The starting design is a nanobody that sits against the helices of a DUF465 domain-containing protein from Alphaproteobacteria, touching it with all three CDR loops. All structures and binding effects described here are computed, not measured.

Target sequence: MRSSFQPKGRSLGMSNTPHTLGEEFPGQLEAIHALKAKNARFAQILEEYDSVNDRIHRAETKIEPVSQEEETNLRKQRLALKDRIAEALAEA

Starting nanobody: QLQLVESGGGLVQAGGSMRLSCAASGSIIGYMIGWHRQAPGKQRELVAAILIGTTTYDDSVKGRFTISRDNTKNTVYLQMNSLKVEDTAVYYCARIGYSESGGDYWGQGTQVTVSS

Here is the predicted structure of the unmutated complex.
Amino acid sequence: MRSSFQPKGRSLGMSNTPHTLGEEFPGQLEAIHALKAKNARFAQILEEYDSVNDRIHRAETKIEPVSQEEETNLRKQRLALKDRIAEALAEA
Amino acid sequence: QLQLVESGGGLVQAGGSMRLSCAASGSIIGYMIGWHRQAPGKQRELVAAILIGTTTYDDSVKGRFTISRDNTKNTVYLQMNSLKVEDTAVYYCARIGYSESGGDYWGQGTQVTVSS
């Protein structure tokens, strides 16, 4: 329980946004939350992942379109951030 | 094996400007990169860090230093303006790991000397 609206907090619910952390790391959300609570650098990576993922979703649905080049750059960033999350979880 | 190479250091008068570069031998997209410095007789300290578009700065350099990156060149920059004698230090580029131990790859450093 976080803010007044509650915990799954983008403009859309998790079921409507693809590439959620739960989808990309099945069975590992508890480990993700535990590491986030004790490692501020890891928390930063998760925030960047969610931000980049939201940006991609808005571009794909034309809510906030961007160029094809920027969309490609955002997807590269998301993949790189996913790899860092995976590495951090493997080391925890 | 990632290699980080700093360049751009040297002698500059107080009030001047200098730009440091940190060239990486491979992709640094998704990694947190930091500039650190160590003045004579002091502990090494983080000066600025960047992850994707998010930047952080030590209070002593806010408004004077700017960290940035060029992903096409795998290079991170530190633009230093309004330099002071107390900015004299060896400046190190590091890839900052996600563990509590700090940086996991370090450059060899570049000397910055600010004369009055």

Residues are numbered sequentially along each chain, without an antibody numbering scheme. In CDR1, Ile29 rests on the target's Gln77 and Ala80, and Tyr31 hydrogen-bonds to its Arg84. CDR2 gathers Leu51, Ile52 and Thr54 around target Glu48, while the CDR3 backbone hydrogen-bonds to target Asn39 and Arg41. Each variant is made from the best design so far, and its edits carry forward only if it improves on that design.

## G97D

The G97D form of the binder is predicted to grip the target about as tightly as the starting design. Aspartate keeps glycine's backbone hydrogen bond to target Arg41, but its negative charge finds no salt bridge.

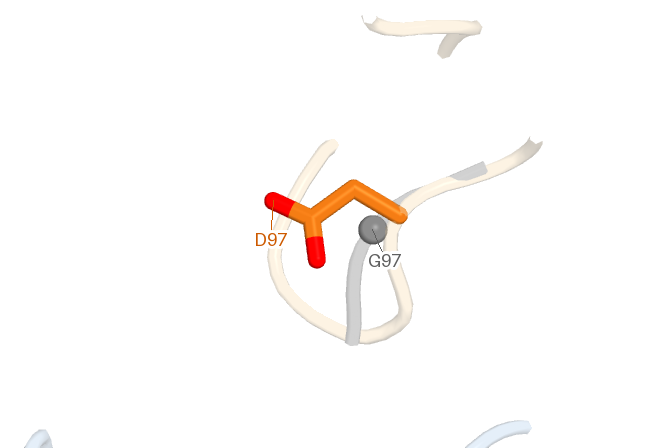
G97D, with the old side chain gray and the new one orange; target residues, otherwise blue, are too distant to be drawn. Dashes in these pictures mark polar contacts in a single prediction; the text goes by what most predictions agree on, which may be fewer bonds.

## G53H and I96E

In this model, G53H with I96E appears to leave the binder worse at binding. Gly53 originally grazes target Glu48, and Ile96 lies against target Arg41. Glutamate might seem a natural partner for arginine, but the variant cannot be placed reliably on the target, and either edit could be responsible.

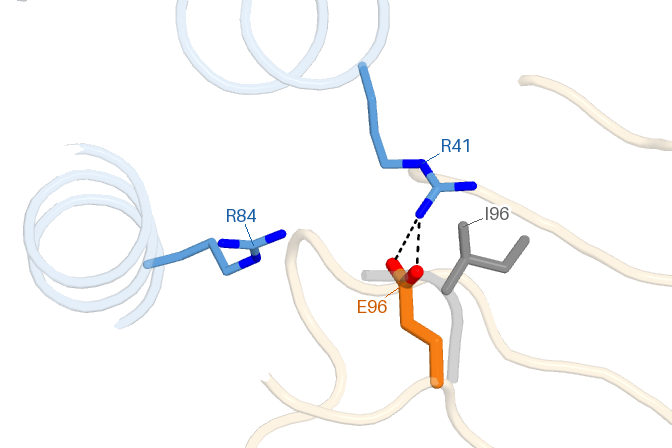
I96E beside target Arg41 and Arg84.

## I52Q

For the I52Q variant, predicted affinity falls relative to the best design so far. Ile52 nestles against target Glu48, Gln77 and Leu81, whereas glutamine yields no dependable bound structure. A polar amide is probably a poor substitute for a branched hydrocarbon next to that leucine.

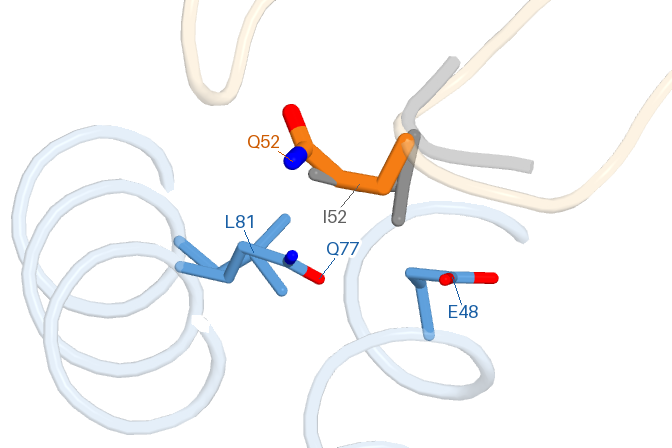
I52Q among target Glu48, Gln77 and Leu81.

## G30N

For the G30N variant, modelled binding deteriorates sharply. Gly30 only brushes target Ala80, Leu81 and Arg84, yet with asparagine the binder's placement becomes uncertain. There may be no room for a side chain against this helix, or CDR1 may need a backbone shape that glycine adopts easily.

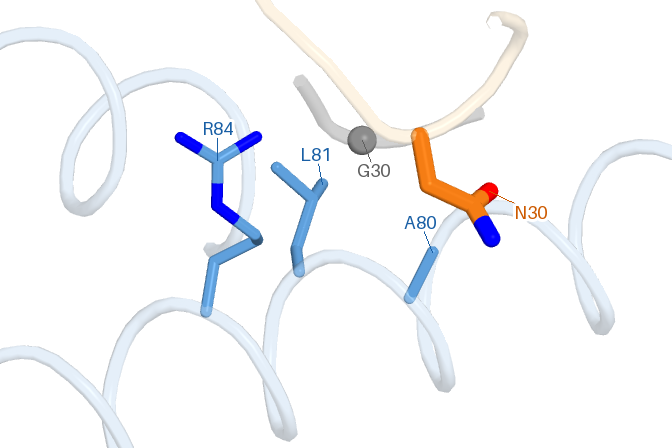
G30N facing target Ala80, Leu81 and Arg84.

## T54N and G102E

With T54N and G102E, predicted affinity stays about where it was. Asn54 hydrogen-bonds to target Glu48 as threonine did, now through the backbone. Position 102 trades a glancing contact with target Arg41 for a salt bridge to Arg84, but comes near the target's negative Glu87. Elsewhere, binder Gly30 gains a backbone hydrogen bond to Arg84, and Ile96 loses its packing against Arg41. The gains and costs may cancel.

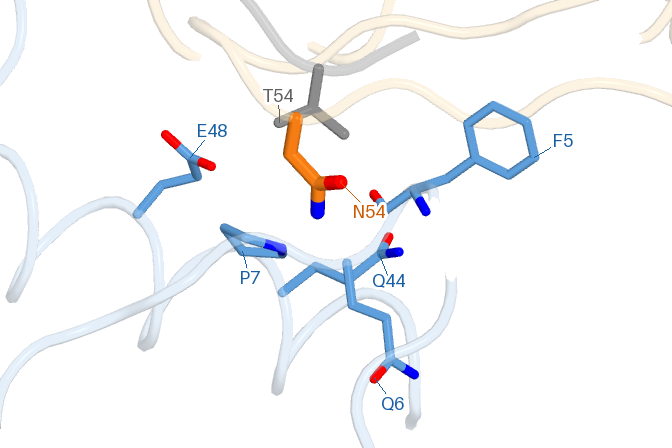
T54N with target Gln44, Glu48 and the stretch from Phe5 to Pro7.

## Y31N and I52V

The binder carrying Y31N and I52V is expected to grip far less tightly, and no clear bound arrangement emerges. Both side chains shrink, which plausibly costs Tyr31's packing and hydrogen bond with target Arg84, along with Ile52's reach toward target Gln77 and Leu81. Their effects cannot be separated.

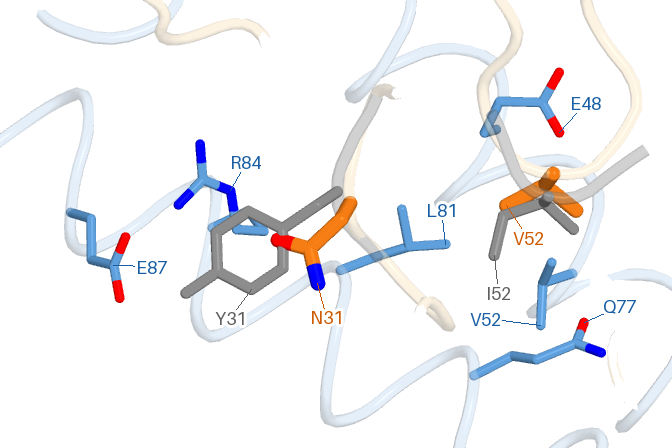
Y31N and I52V with target Glu48, Gln77, Leu81, Arg84 and Glu87.

## G102P

In this model, G102P appears to leave the binder no better or worse at binding. Glycine's faint contact with target Arg41 disappears and proline finds no lasting partner, while binder Thr54 settles against target Gln44. The loop seems to tolerate a stiffer residue here.

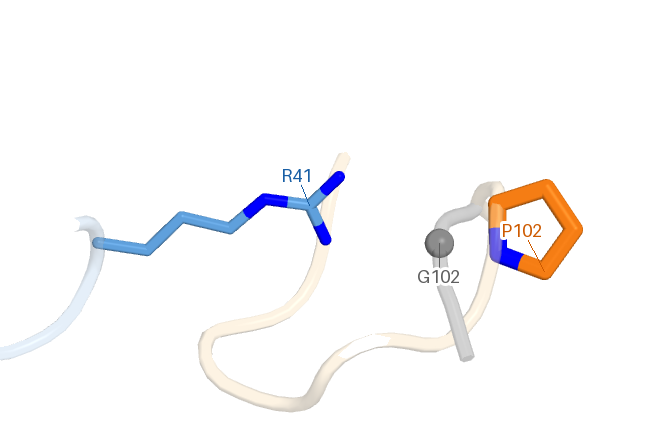
G102P near target Arg41.

## L51F and G102D

For the L51F and G102D variant, computed affinity stays roughly level. Position 51 still touches target Gln44 and Ile45 but exchanges Glu48 for Arg41, while Asp102 approaches the like charges of target Glu87 and Glu91. The binder shifts: CDR1 gains contacts with target Leu81, Arg84 and Glu87, as CDR2 loses some Ile52 packing and the Thr54 hydrogen bond. One loop's gain may offset the other's loss.

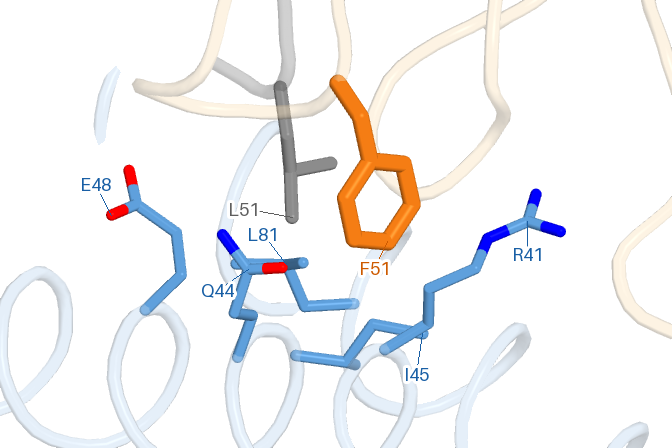
L51F among target Arg41, Gln44, Ile45, Glu48 and Leu81.

## G30W

For the G30W variant, binding is predicted to deteriorate greatly, with no trustworthy placement on the target. Bulky tryptophan fares like the smaller, polar asparagine, suggesting that the trouble lies in giving up glycine so close to target Ala80, Leu81 and Arg84.

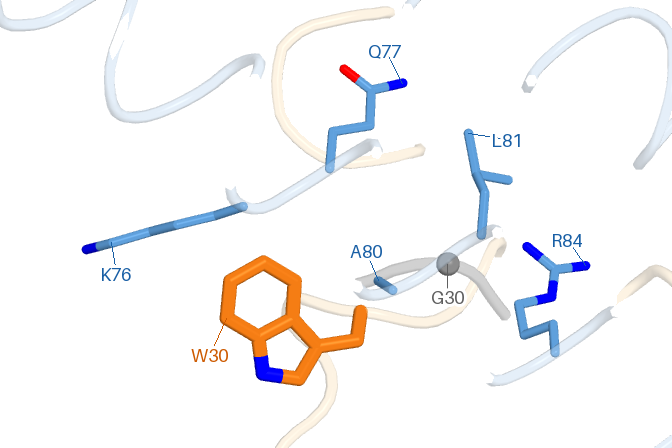
G30W facing target Lys76, Gln77, Ala80, Leu81 and Arg84.

## S99T

With S99T, modelled affinity stays essentially where it was. Serine's backbone hydrogen bond to target Arg41 is lost, and threonine just reaches target Ala88 and Glu91. That hydrogen bond therefore looks dispensable.

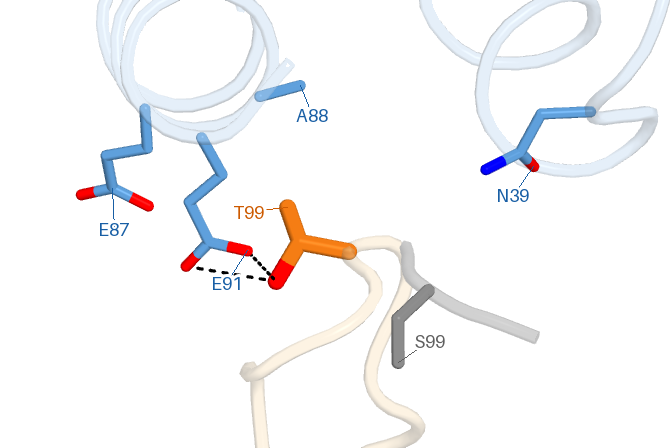
S99T near target Asn39, Glu87, Ala88 and Glu91.

## G30W and I52L

The G30W and I52L form is predicted to hold the target much more weakly. Its position is too uncertain to tell whether leucine preserves Ile52's contacts with target Glu48, Gln77 and Leu81. G30W alone already causes a large drop, so all we learn about I52L is that it offers no rescue.

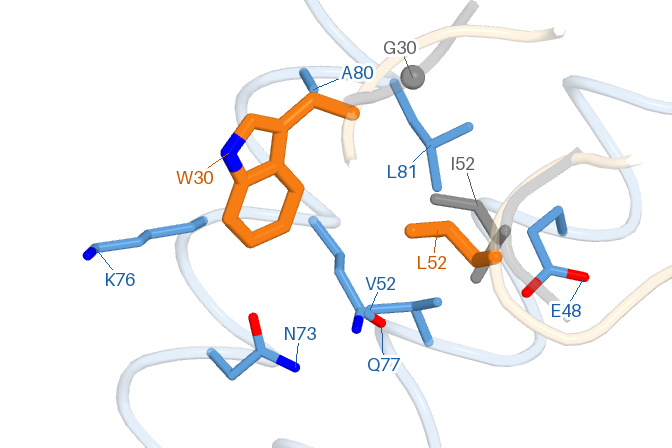
G30W and I52L with target residues including Glu48, Gln77, Ala80 and Leu81.

## S99I and S101P

In this model, S99I with S101P appears to make the binder better at binding, and both edits carry forward. Ile99 gives up serine's backbone bond to target Arg41 and packs against target Leu35 and Ala88, nonpolar partners that suit it. Position 101 has no stable target contact before or after, though proline could steady the loop. The new packing is a plausible explanation, but neither edit is tested alone.

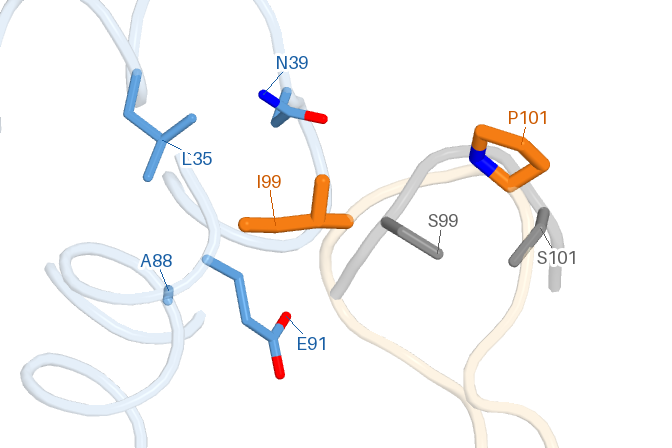
S99I and S101P with target Leu35, Asn39, Ala88 and Glu91.

## G53R

For the G53R variant, predicted affinity falls below that of the best design so far. Where glycine skims target Glu48, arginine makes a backbone hydrogen bond to it, but also brings positive charge near target Arg55. Repulsion may outweigh the bond, or the loop may simply prefer glycine, which would also fit the variant containing G53H.

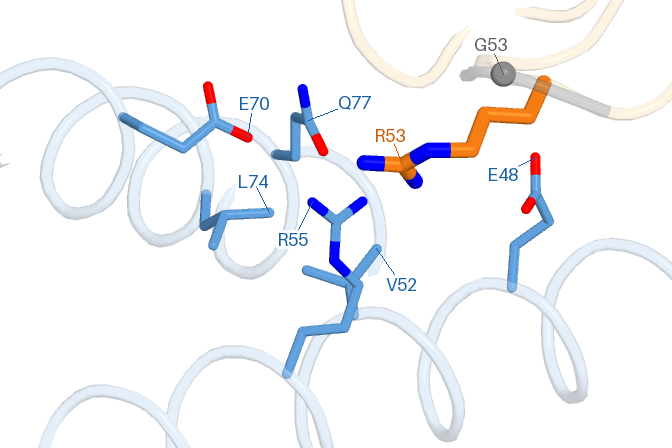
G53R with target residues including Glu48, Val52 and Arg55.

## M32K

For the M32K variant, binding is expected to improve, and the edit joins the best design so far. Lysine lies against target Gln44 as methionine does, and its amino group offers what methionine lacks: a hydrogen bond donor for that glutamine. Besides this new bond, gains in CDR3 may help. Tyr98 now hydrogen-bonds to target Arg84 and touches Glu87, and Ile99 reaches target Glu91.

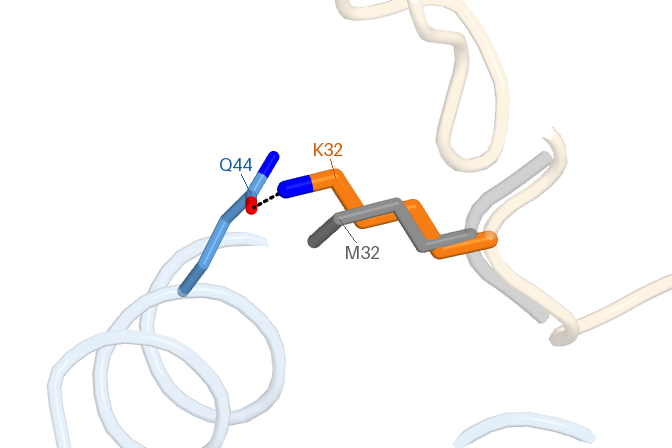
M32K beside target Gln44.

## T54L and G97D

With T54L and G97D, computed affinity falls steeply, and no reliable complex emerges. Leucine's side chain cannot replace Thr54's hydrogen bond to target Glu48. Since G97D alone was neutral and kept its bond to target Arg41, T54L is the likelier cause, although that test used an earlier version of CDR3.

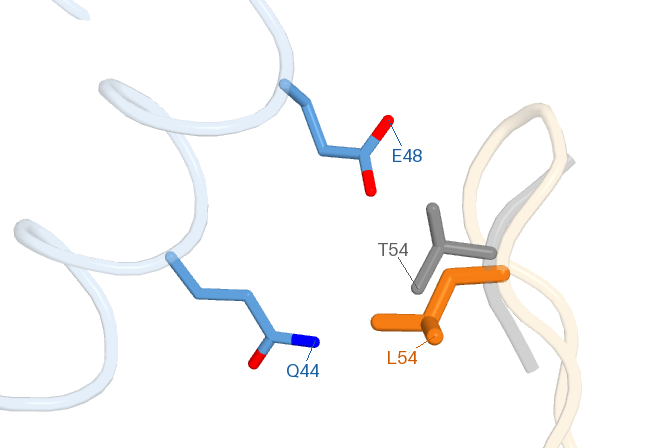
T54L near target Gln44 and Glu48.

## E100D

The E100D form of the binder is predicted to grip less tightly. Glu100 only lightly touches target Asn39 and Arg41, whereas aspartate makes a backbone hydrogen bond to Asn39 and both packs and forms a salt bridge with Arg41. Binder Gly102 does lose its backbone bond to Arg41, but the contacts do not readily explain the decline.

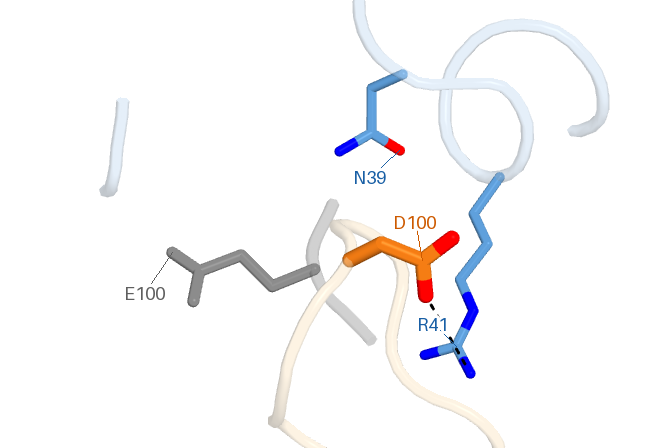
E100D beside target Asn39 and Arg41.

## I29L

In this model, I29L appears to leave binding much the same. Leucine keeps the contacts with target Gln77 and Ala80 and adds Lys76. A hydrogen bond to target Arg84 passes from binder Tyr98 to Tyr31, while Ile99 lets go of target Glu91. It looks like an even trade, and Ile29 stays.

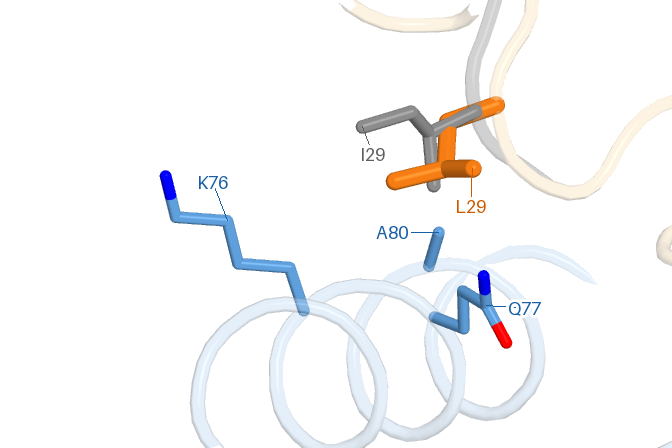
I29L against target Lys76, Gln77 and Ala80.

## Y98L

For the Y98L variant, predicted affinity rises far above that of the best design so far, and the edit is kept. Leucine retains tyrosine's packing against target Ile45, Arg84, Glu87 and Ala88, while dropping its hydrogen bonds to Arg84, Glu87 and the backbone of Phe42. In CDR1, Tyr31 now hydrogen-bonds to Arg84 and Glu87, and Ile29 leaves target Gln77 and gains a backbone bond to Arg84. The smaller side chain may fit better between the helices while freeing those charged residues for CDR1.

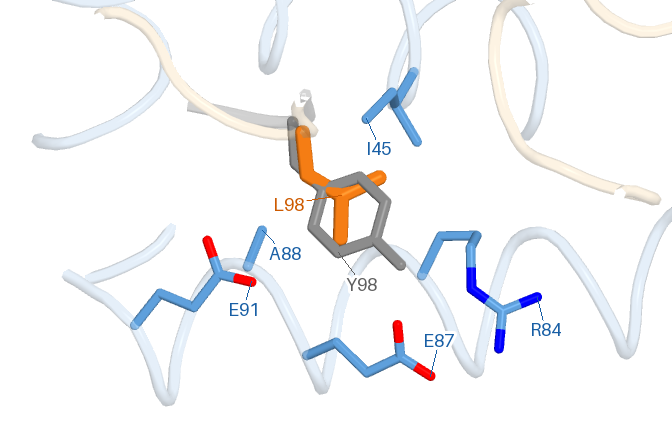
Y98L among target Ile45, Arg84, Glu87, Ala88 and Glu91.

## What this target wants

The best design overall carries M32K, Y98L, S99I and S101P. It is predicted to bind far better than the starting design, and its interface is modelled with confidence.

Final nanobody: QLQLVESGGGLVQAGGSMRLSCAASGSIIGYKIGWHRQAPGKQRELVAAILIGTTTYDDSVKGRFTISRDNTKNTVYLQMNSLKVEDTAVYYCARIGLIEPGGDYWGQGTQVTVSS

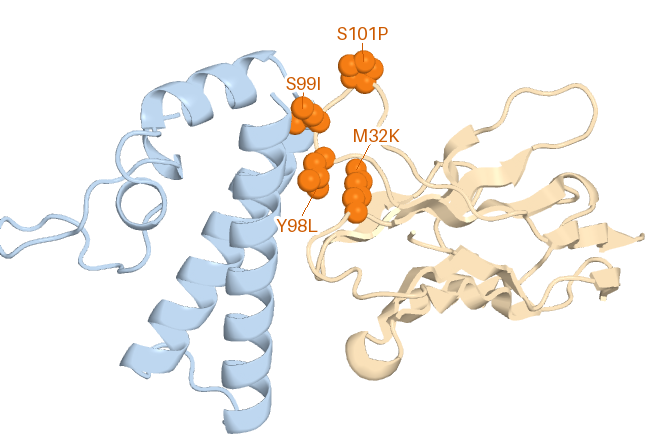
The final complex, with the target pale blue, the binder pale orange and the side chains that differ from the start as orange spheres.

The predictions favor aliphatic side chains in the middle of CDR3: leucine at 98 against target Ile45 and Ala88, and isoleucine at 99, tested only alongside Pro101, against target Leu35, Phe42 and Ala92. Around them, the binder holds target Arg41 through packing by Ile96 and Glu100, backbone bonds from Gly97 and Gly102, and a salt bridge from Asp104.

In the other loops, they favor hydrogen-bonding partners for the target's polar residues: Tyr31 for Arg84 and Glu87, Lys32 for Gln44, and probably a small polar residue at 54 for Glu48. Binder positions 29, 51 and 52 supply hydrophobic packing, with some apparent latitude at the first two and isoleucine preferred at 52.

The predictions argue against replacing the binder's Gly30 above all, and also against large residues at 53 or shortening Glu100. No variant that adds an acidic residue improves predicted binding, despite the target's nearby arginines. A close fit appears to matter more on this surface than an extra salt bridge.